CsoS1 from Prochlorococcus marinus is a shell protein of the carboxysome, the compartment in which this cyanobacterium fixes carbon dioxide. Its site comprised an exposed β-strand, the adjoining sheet face and flanking helices.

Target sequence: MASETMGIALGMIETRGLVPAIEAADAMTKAAEVRLIGREFVGGGYVTVLVRGETGAVNAAVRAGADACERVGDGLVAAHIIARPHREVEPALGNGNFLGQKD

The starting design was a 92-residue minibinder: SNWFFKLIILVMRKLRELAKKYVGKSKMSFSDFEAVVKEVAKENGVTQAKEFLSHFRGDKAIKVRPDGKNRLTFIPTAKDGSEHEFIVPIPQ

The predicted pose of the binder on its target:
């Protein structure tokens, strides 16, 4: 499935630890048609999982992921959805580069 | 490092800390949202709080909604009219 045809919405789940992050990522991708674009270690043991897709799909995925990881230890820290990231925000989001991908 | 994403994460964490105060509320004032952003930026050495805030409508309150059994969503409106959703558990 070509990634350039997915919707533009961005979903994020921050977890406390890697195991809840894996649970969240698994649930997100099973719940809706979203593309997992990466995982970031923000510091302090926190992990952030990122997906992109159509707005409705991202909404469903983030809620499923939050539900899944919140019951794994103290897994869910928070989540975020940007339905339509502004053009100026796209470079800040790293548009394929956020997660250590470099040109 | 990406200061925009760092501020999203820091704001999410701070809103989680504040969530109990907003149970049963439908709004958070923009000035309170602004204070949160400035506080977390200062605490973490991020200089771009003003730039971050410039992405949002300052003339609109932040909507607050229940989200599932034990979460709240804080919803600022971006300048293009789209919404950001900060989804946070309500601490016990």
């Amino acid at each position: 499935m070509a990634s350039e045809t997915m919707g533009i919405a961005l979903g994020m789940i921050e977890t406390r630890g890697l195991v809840p992050a894996i649970e969240a990522a698994d649930a997100m991708t099973k719940a809706a048609e979203v593309r997992l674009i990466g995982r970031e270690f923000v510091g302090g043991g926190y992990v952030t999982v990122l997906v992109r897709g159509e707005t409705g799909a991202v909404n469903a995925a983030v809620r499923a992921g939050a539900d899944a990881c919140e019951r794994v230890g103290d897994g869910l820290v928070a989540a975020h959805i940007i339905a339509r990231p502004h053009r100026e925000v796209e470079p800040a989001l790293g548009n394929g580069n956020f997660l250590g991908q470099k040109d | 490092s990406n200061w925009f994403f760092k501020l999203i994460i820091l704001v999410m964490r701070k809103l989680r800390e504040l969530a109990k105060k907003y149970v049963g509320k439908s709004k958070m004032s923009f000035s309170d949202f602004e204070a949160v952003v400035k506080e977390v930026a200062k605490e973490n050495g991020v200089t771009q709080a003003k730039e971050f805030l410039s992405h949002f409508r300052g003339d609109k309150a932040i909507k607050v909604r229940p989200d599932g059994k034990n979460r709240l969503t804080f919803i600022p409106t971006a300048k293009d009219g789209s919404e950001h959703e900060f989804i946070v558990p309500i601490p016990q």

All structures and binding outcomes described here were computed, not measured. The binder's third strand paired with the target's backbone at A79 and I81, while its first helix lay across the sheet near the target's M12, E14, V42 and H80. To one side, binder D67 and R71 formed salt bridges with a target helix bearing R63, D67 and E70. Each variant was made from, and compared with, the template, meaning the best design up to that point.

Introducing F5Y and E85Y left predicted binding about steady. In the binder's first helix, F5 had rested on the target's L10, M12 and L93; tyrosine kept M12 and reached F98 instead. In the third strand, Y85 gave up a salt bridge to the target's R63 but retained the backbone hydrogen bonds to H80 and I81, which need no particular side chain. The starting design remained the template.

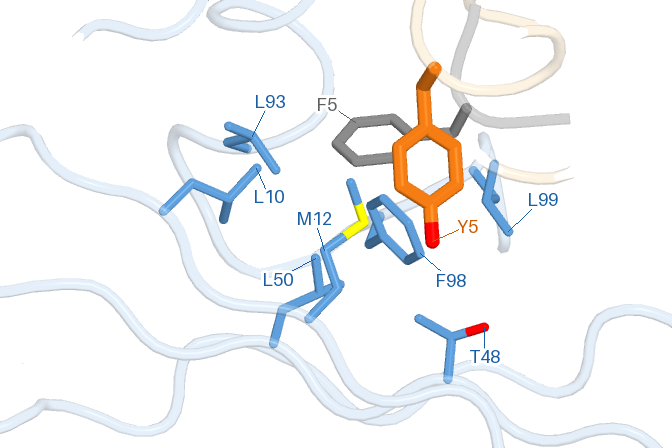
F5Y near the target's L10, M12, L93 and F98, with the old side chain gray, the new one orange and target residues blue. Dashes in these pictures mark polar contacts in a single prediction; a bond that most other predictions lack is treated as absent in the text.

The predicted outcome for I8Y with I9R, set against the template, was a loss. Both isoleucines in the first helix had touched the target's M12. Neither replacement did: Y8 lay against H80 and I82, and R9 kept only V42. A bulky ring and a charged chain may have covered the methionine less well than compact aliphatic groups. The pair was dropped.

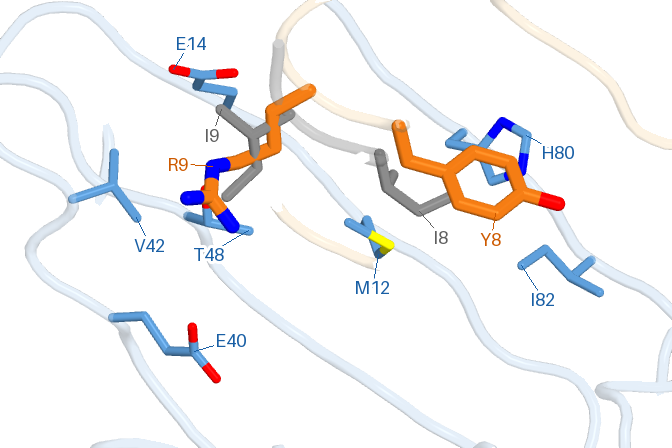
I8Y and I9R among the target's M12, V42, H80 and I82.

With I9L and G58P, predicted binding improved. Leucine kept the same target partners as isoleucine, M12 and V42, and loop position 58 had no lasting target contact before or after. Elsewhere, binder E83 gained a backbone hydrogen bond to the target's A83, extending the strand pairing. Proline might have stiffened the loop, or leucine fitted more comfortably, but their effects could not be separated. This variant became the template.

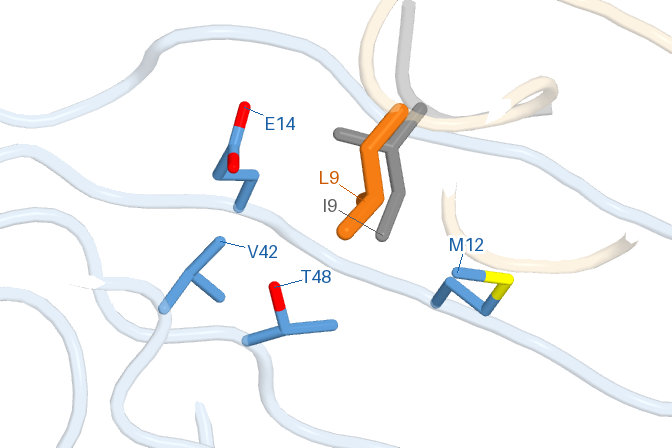
I9L beside the target's M12, E14, V42 and T48.

Carrying L18I and F56Y, the binder was predicted to interact far more weakly than the template. Neither position, one in the first helix and one in a loop, made steady contact with the target in either form. Even so, binder L9 lost the target's M12, and binder H84 lost H80. The direct contacts offered no explanation, though a disturbance of the binder's own packing was possible. Both mutations were discarded.

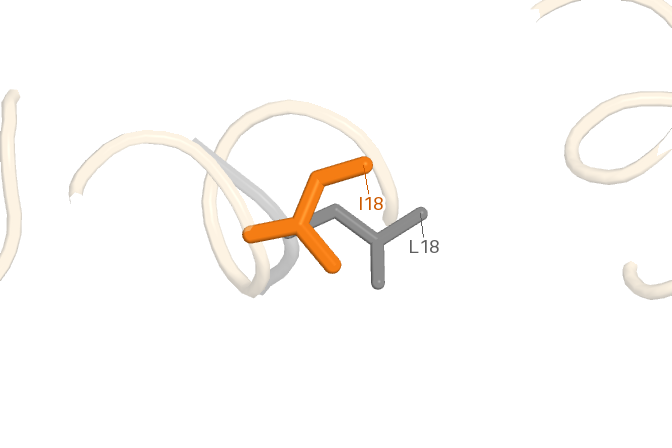
L18I, with no target residue close enough to be drawn.

R16L together with F86Y lowered predicted affinity sharply. In the first helix, leucine still touched the target's V77, as arginine had; in the third strand, tyrosine still lay against the target's H80. Binder H84 lost its hydrogen bond to H80, but so small a change hardly accounted for the result. Leucine's inability to donate side-chain hydrogen bonds may have mattered. The template was kept.

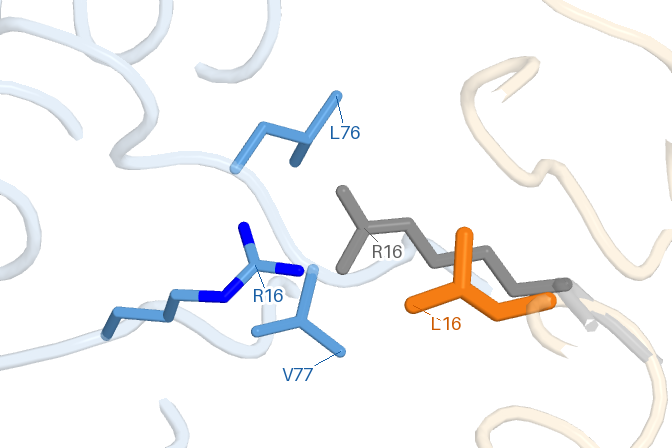
R16L next to the target's R16, L76 and V77.

The effect of R71E and E83L on predicted binding was severely detrimental, and the binder could no longer be placed with confidence. R71, in the second strand, had formed salt bridges with the target's D67 and E70, while E83 had paired with the target's A83. A glutamate facing two carboxylates would be expected to repel them, making the charge reversal the likelier cause. Neither mutation was retained.

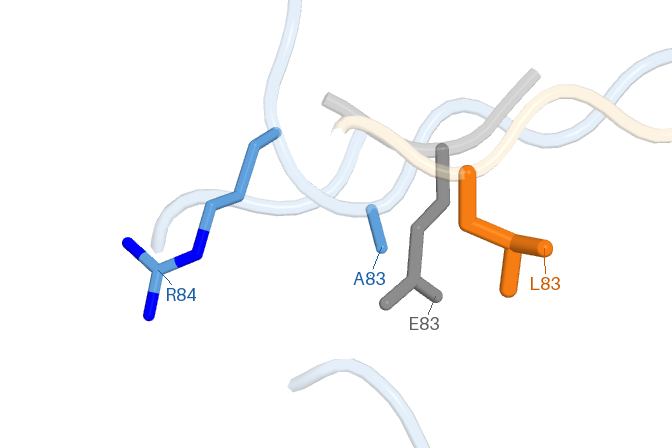
E83L beside the target's A83 and R84.

When L9I and E85M were introduced, predicted binding held roughly level. The restored isoleucine touched the target's M12 but not V42. Methionine, like tyrosine before it, surrendered the salt bridge to the target's R63 and kept the backbone bonds; it also packed against I81. That salt bridge again looked dispensable, and leucine showed no clear advantage at position 9. The template was unchanged.

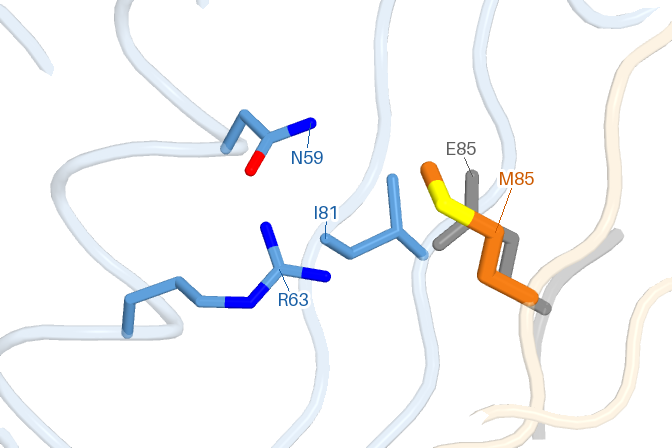
E85M near the target's N59, R63 and I81.

For L9M with I87T, the computed outcome was a heavy loss. Methionine added the target's E40 and T48 to the partners leucine had. In the third strand, threonine preserved the backbone bond and packing with the target's A79 but lost I81, and binder E85 lost its bridge to R63. A smaller, polar residue at 87 plausibly left a hydrophobic patch poorly covered, although the methionine could also have contributed. The variant was set aside.

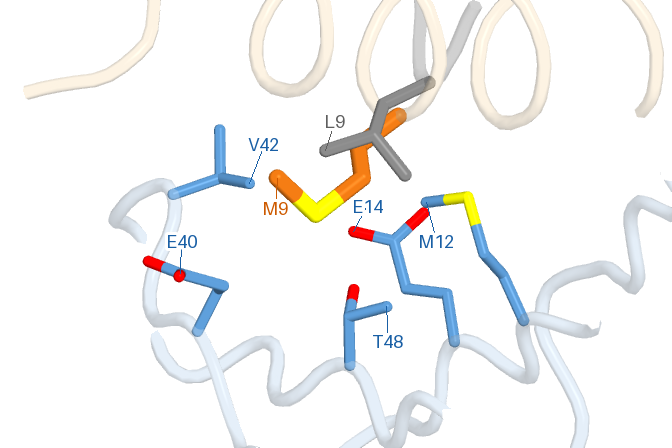
L9M among the target's M12, E40, V42 and T48.

With D67W and R71N, predicted binding deteriorated. In the binder's first strand, tryptophan traded a salt bridge to the target's R63 for packing against V62, R63 and A66. N71, short and neutral, only grazed the target's E70 and L76, and the bridge from binder E85 also disappeared. The added nonpolar contact apparently could not replace charge pairing along this helix. The template stood.

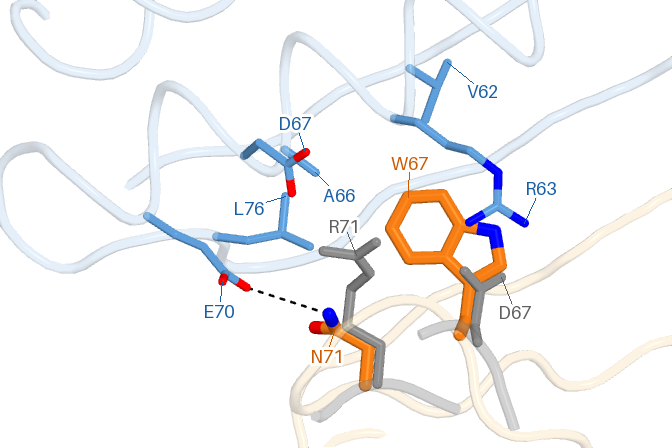
D67W and R71N facing the target's V62, R63, A66, D67, E70 and L76.

Bearing S82L and E83L, the binder formed a weaker predicted interaction than the template. Loop residue S82 had only brushed the target's I82 and R84; leucine packed against R84. L83 kept both the backbone bond and the packing with the target's A83, so the contacts did not explain the decline. Because the binder could still be placed with E83L present, suspicion for the earlier collapse fell further on R71E. Both leucines were dropped.

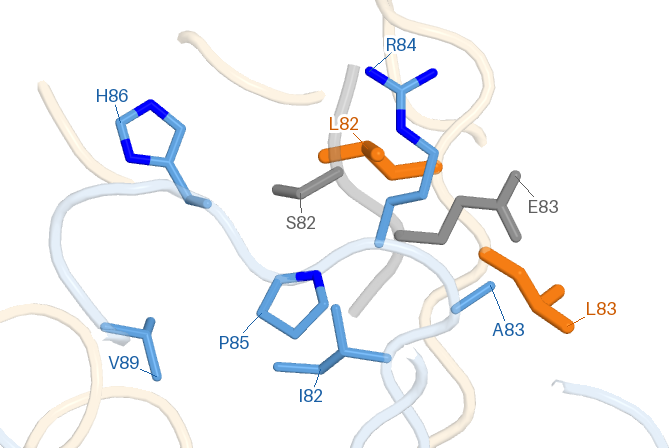
S82L and E83L alongside the target's I82, A83, R84 and H86.

M12N combined with E83H raised predicted affinity. The binder's M12, in the first helix, had spread over the target's A78, A79 and H80, whereas asparagine touched only A78. H83 kept the backbone bond to the target's A83 without the packing, and binder D80 gained contact with the target's H86. A small amide may have suited the polar surroundings of the target's E14 and H80, but the contacts singled out neither mutation. Both entered the template.

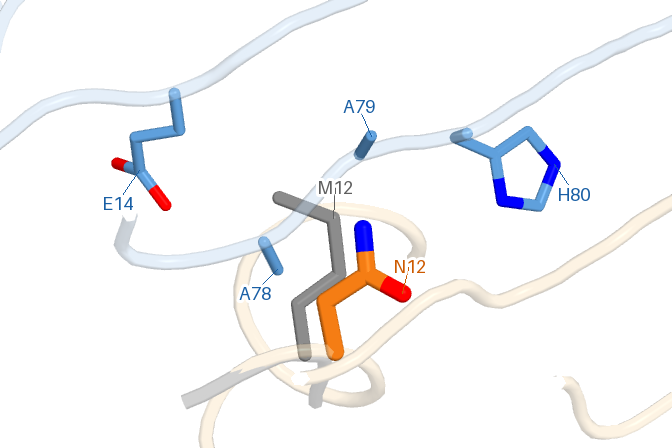
M12N near the target's E14, A78, A79 and H80.

The effect of I8E and R16H on computed binding was strongly unfavorable, leaving no reliable arrangement of the complex. Binder I8 had covered the target's M12 and H80, where a carboxylate would probably be costly to bury. Binder R16 had rested on V77, despite lying near the target's own R16, and histidine offered less reach and little charge. Either change could have dislodged the first helix, and neither was kept.

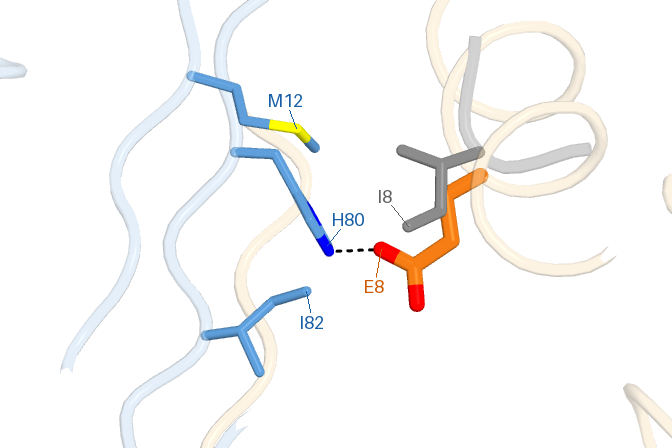
I8E beside the target's M12, H80 and I82.

Introducing S1V and R13L loosened predicted binding. At the binder's N-terminus, serine had scarcely met the target's A92, whereas valine packed against V42. In the first helix, L13 kept the target's Y46 and added V77 but forfeited arginine's salt bridge to E14. Binder N12 took up a hydrogen bond to E14, perhaps an inadequate substitute for a full countercharge. The template was retained.

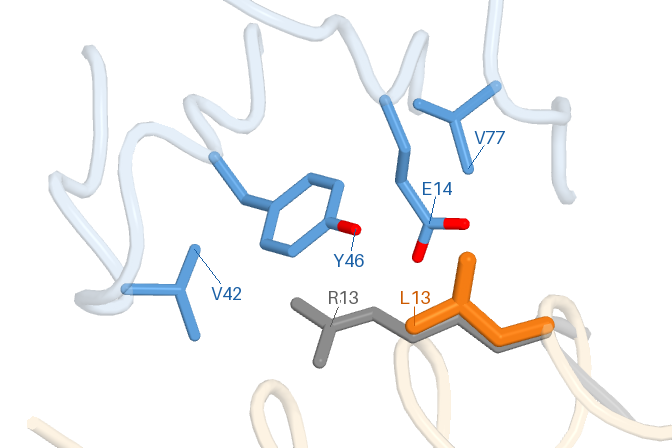
R13L among the target's E14, V42, Y46 and V77.

The predicted outcome for N2Y with G81P was essentially a draw. Near the binder's N-terminus, tyrosine touched the target's L99 just as asparagine had. In the loop before the third strand, proline, which lacks an amide hydrogen, replaced glycine's backbone hydrogen bond to the target's R84 with packing. These peripheral positions seemed tolerant, but the mutations were not carried forward.

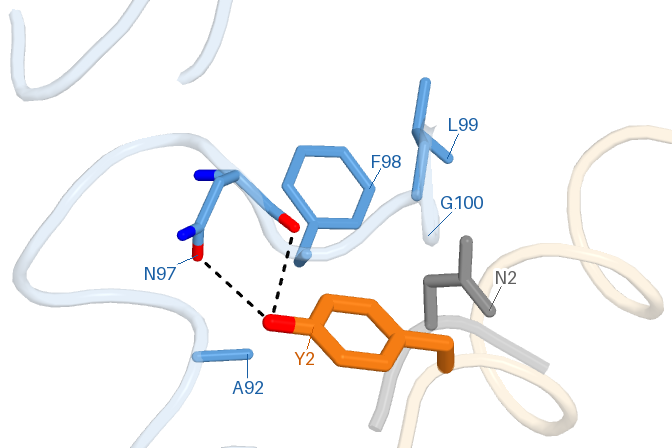
N2Y near the target's A92, F98 and L99.

With R71N and P89V, predicted binding fell steeply. Asparagine again lost the salt bridges to the target's D67 and E70, along with packing against A66. At the far end of the third strand, valine kept the target's L76 but lost V77, which proline had also touched. Every variant lacking R71 had now fared worse, suggesting that its charge mattered, although P89V may have deepened this loss. The template stayed in place.

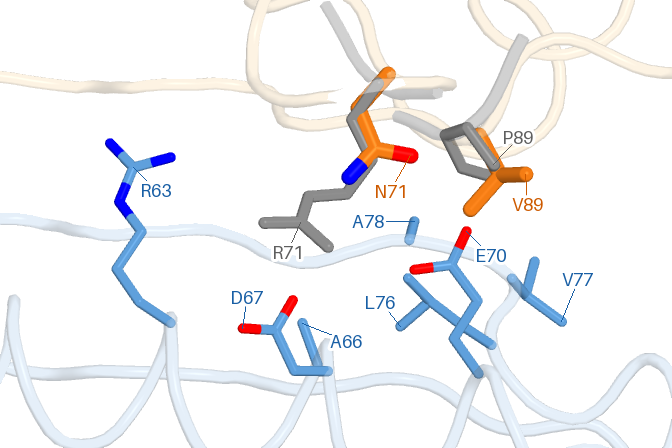
R71N and P89V near the target's A66, D67, E70, L76 and V77.

Carrying F5I and D67N, the binder roughly matched the template in predicted strength. Isoleucine kept the target's M12 and F98 but released L10, A92 and L93. N67 made no lasting contact, and both salt bridges to the target's R63 vanished. Neither those bridges nor an aromatic ring at position 5 seemed essential, which pointed to R71N or the tryptophan's bulk in the D67W variant. The template did not change.

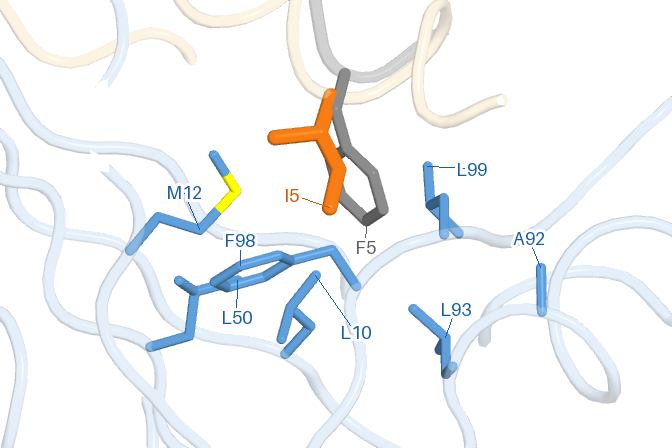
F5I among the target's L10, M12, A92, L93 and F98.

F5E together with F86H increased predicted affinity. Of phenylalanine's target partners, E5 kept only M12, but it hydrogen-bonded to the backbone of G94, despite approaching the like-charged E40. Binder H86 lay against the target's H80 as F86 had. Binder N12 gained a hydrogen bond to H80 while H84 lost one, and binder R16 formed a salt bridge with the target's D74. These new polar contacts may have outweighed the lost packing, and the pair was adopted into the template.

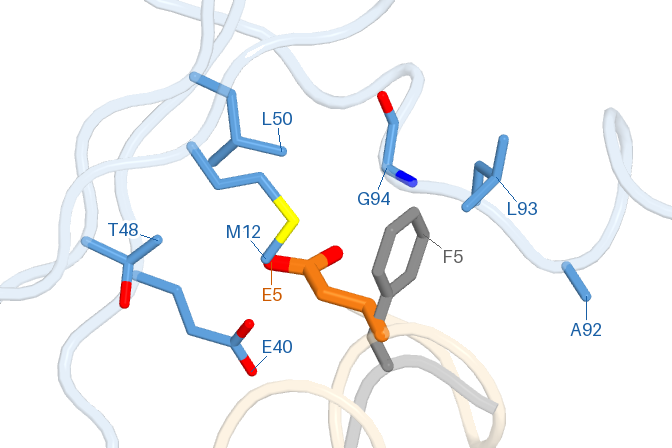
F5E near the target's M12, E40, L93 and G94.

The effect of R13N and I87F on predicted binding was markedly adverse. Asparagine lost the salt bridge to the target's E14 and only skimmed Y46 and V77. Phenylalanine kept isoleucine's contacts with the target's A79 and I81, though its bulk may have strained the fit. Binder N12 and R16 also lost their new bonds to H80 and D74. The result echoed the earlier losses at positions 13 and 87 without separating them, and the variant was rejected.

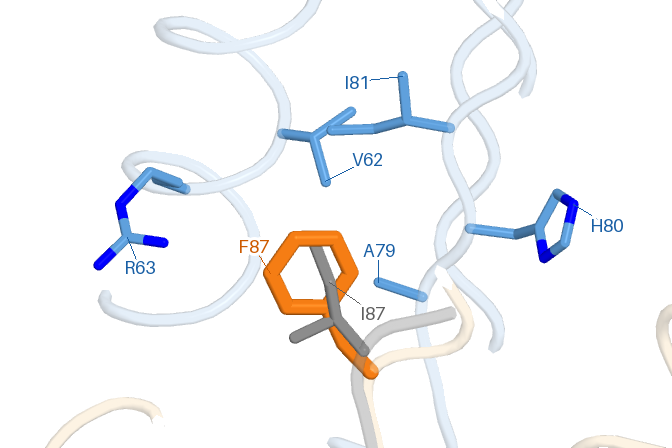
I87F beside the target's V62, R63, A79 and I81.

The best design was therefore the template carrying F5E, I9L, M12N, G58P, E83H and F86H. It was predicted to bind far better than the starting design, with a confidently modelled interface.

Final sequence: SNWFEKLILLVNRKLRELAKKYVGKSKMSFSDFEAVVKEVAKENGVTQAKEFLSHFRPDKAIKVRPDGKNRLTFIPTAKDGSHHEHIVPIPQ

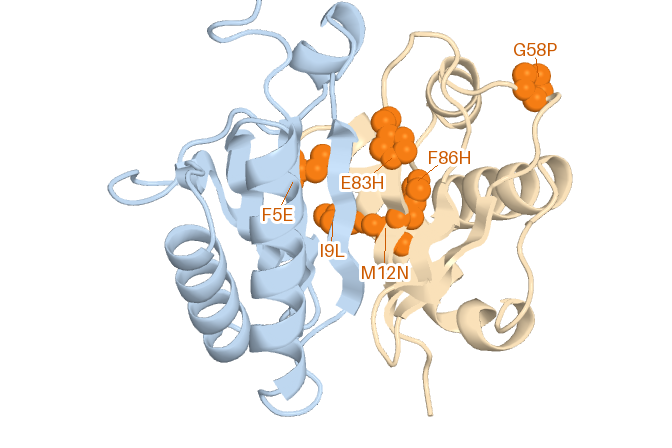
The final complex, with the target pale blue, the binder pale orange and side chains that differ from the start shown as orange spheres.

Mutations always came in pairs, so preferences at single positions remained inferences. The predictions favored a binder strand paired with the target's A79, I81 and A83 through the backbone of positions 87, 85 and 83. Along that strand they favored isoleucine at 87, histidine at 83 and 86, and proline at 89 against the target's L76 and V77. In the first helix they favored compact aliphatic residues at 8 and 9 over the target's M12, with hydrogen-bonding side chains at 5 and 12 toward G94 and H80. They also favored three arginines facing the target's acidic groups: R13 at E14, R16 at D74, and R71 at D67 and E70.

The salt bridges to the target's R63 appeared optional. The changes to avoid, by these predictions, were removing or reversing the charge of those arginines, placing charge at 8 or 9, and making 87 polar or bulky. Extra hydrophobic contact was no reliable route to tighter predicted binding, and even conservative changes away from the interface could be costly.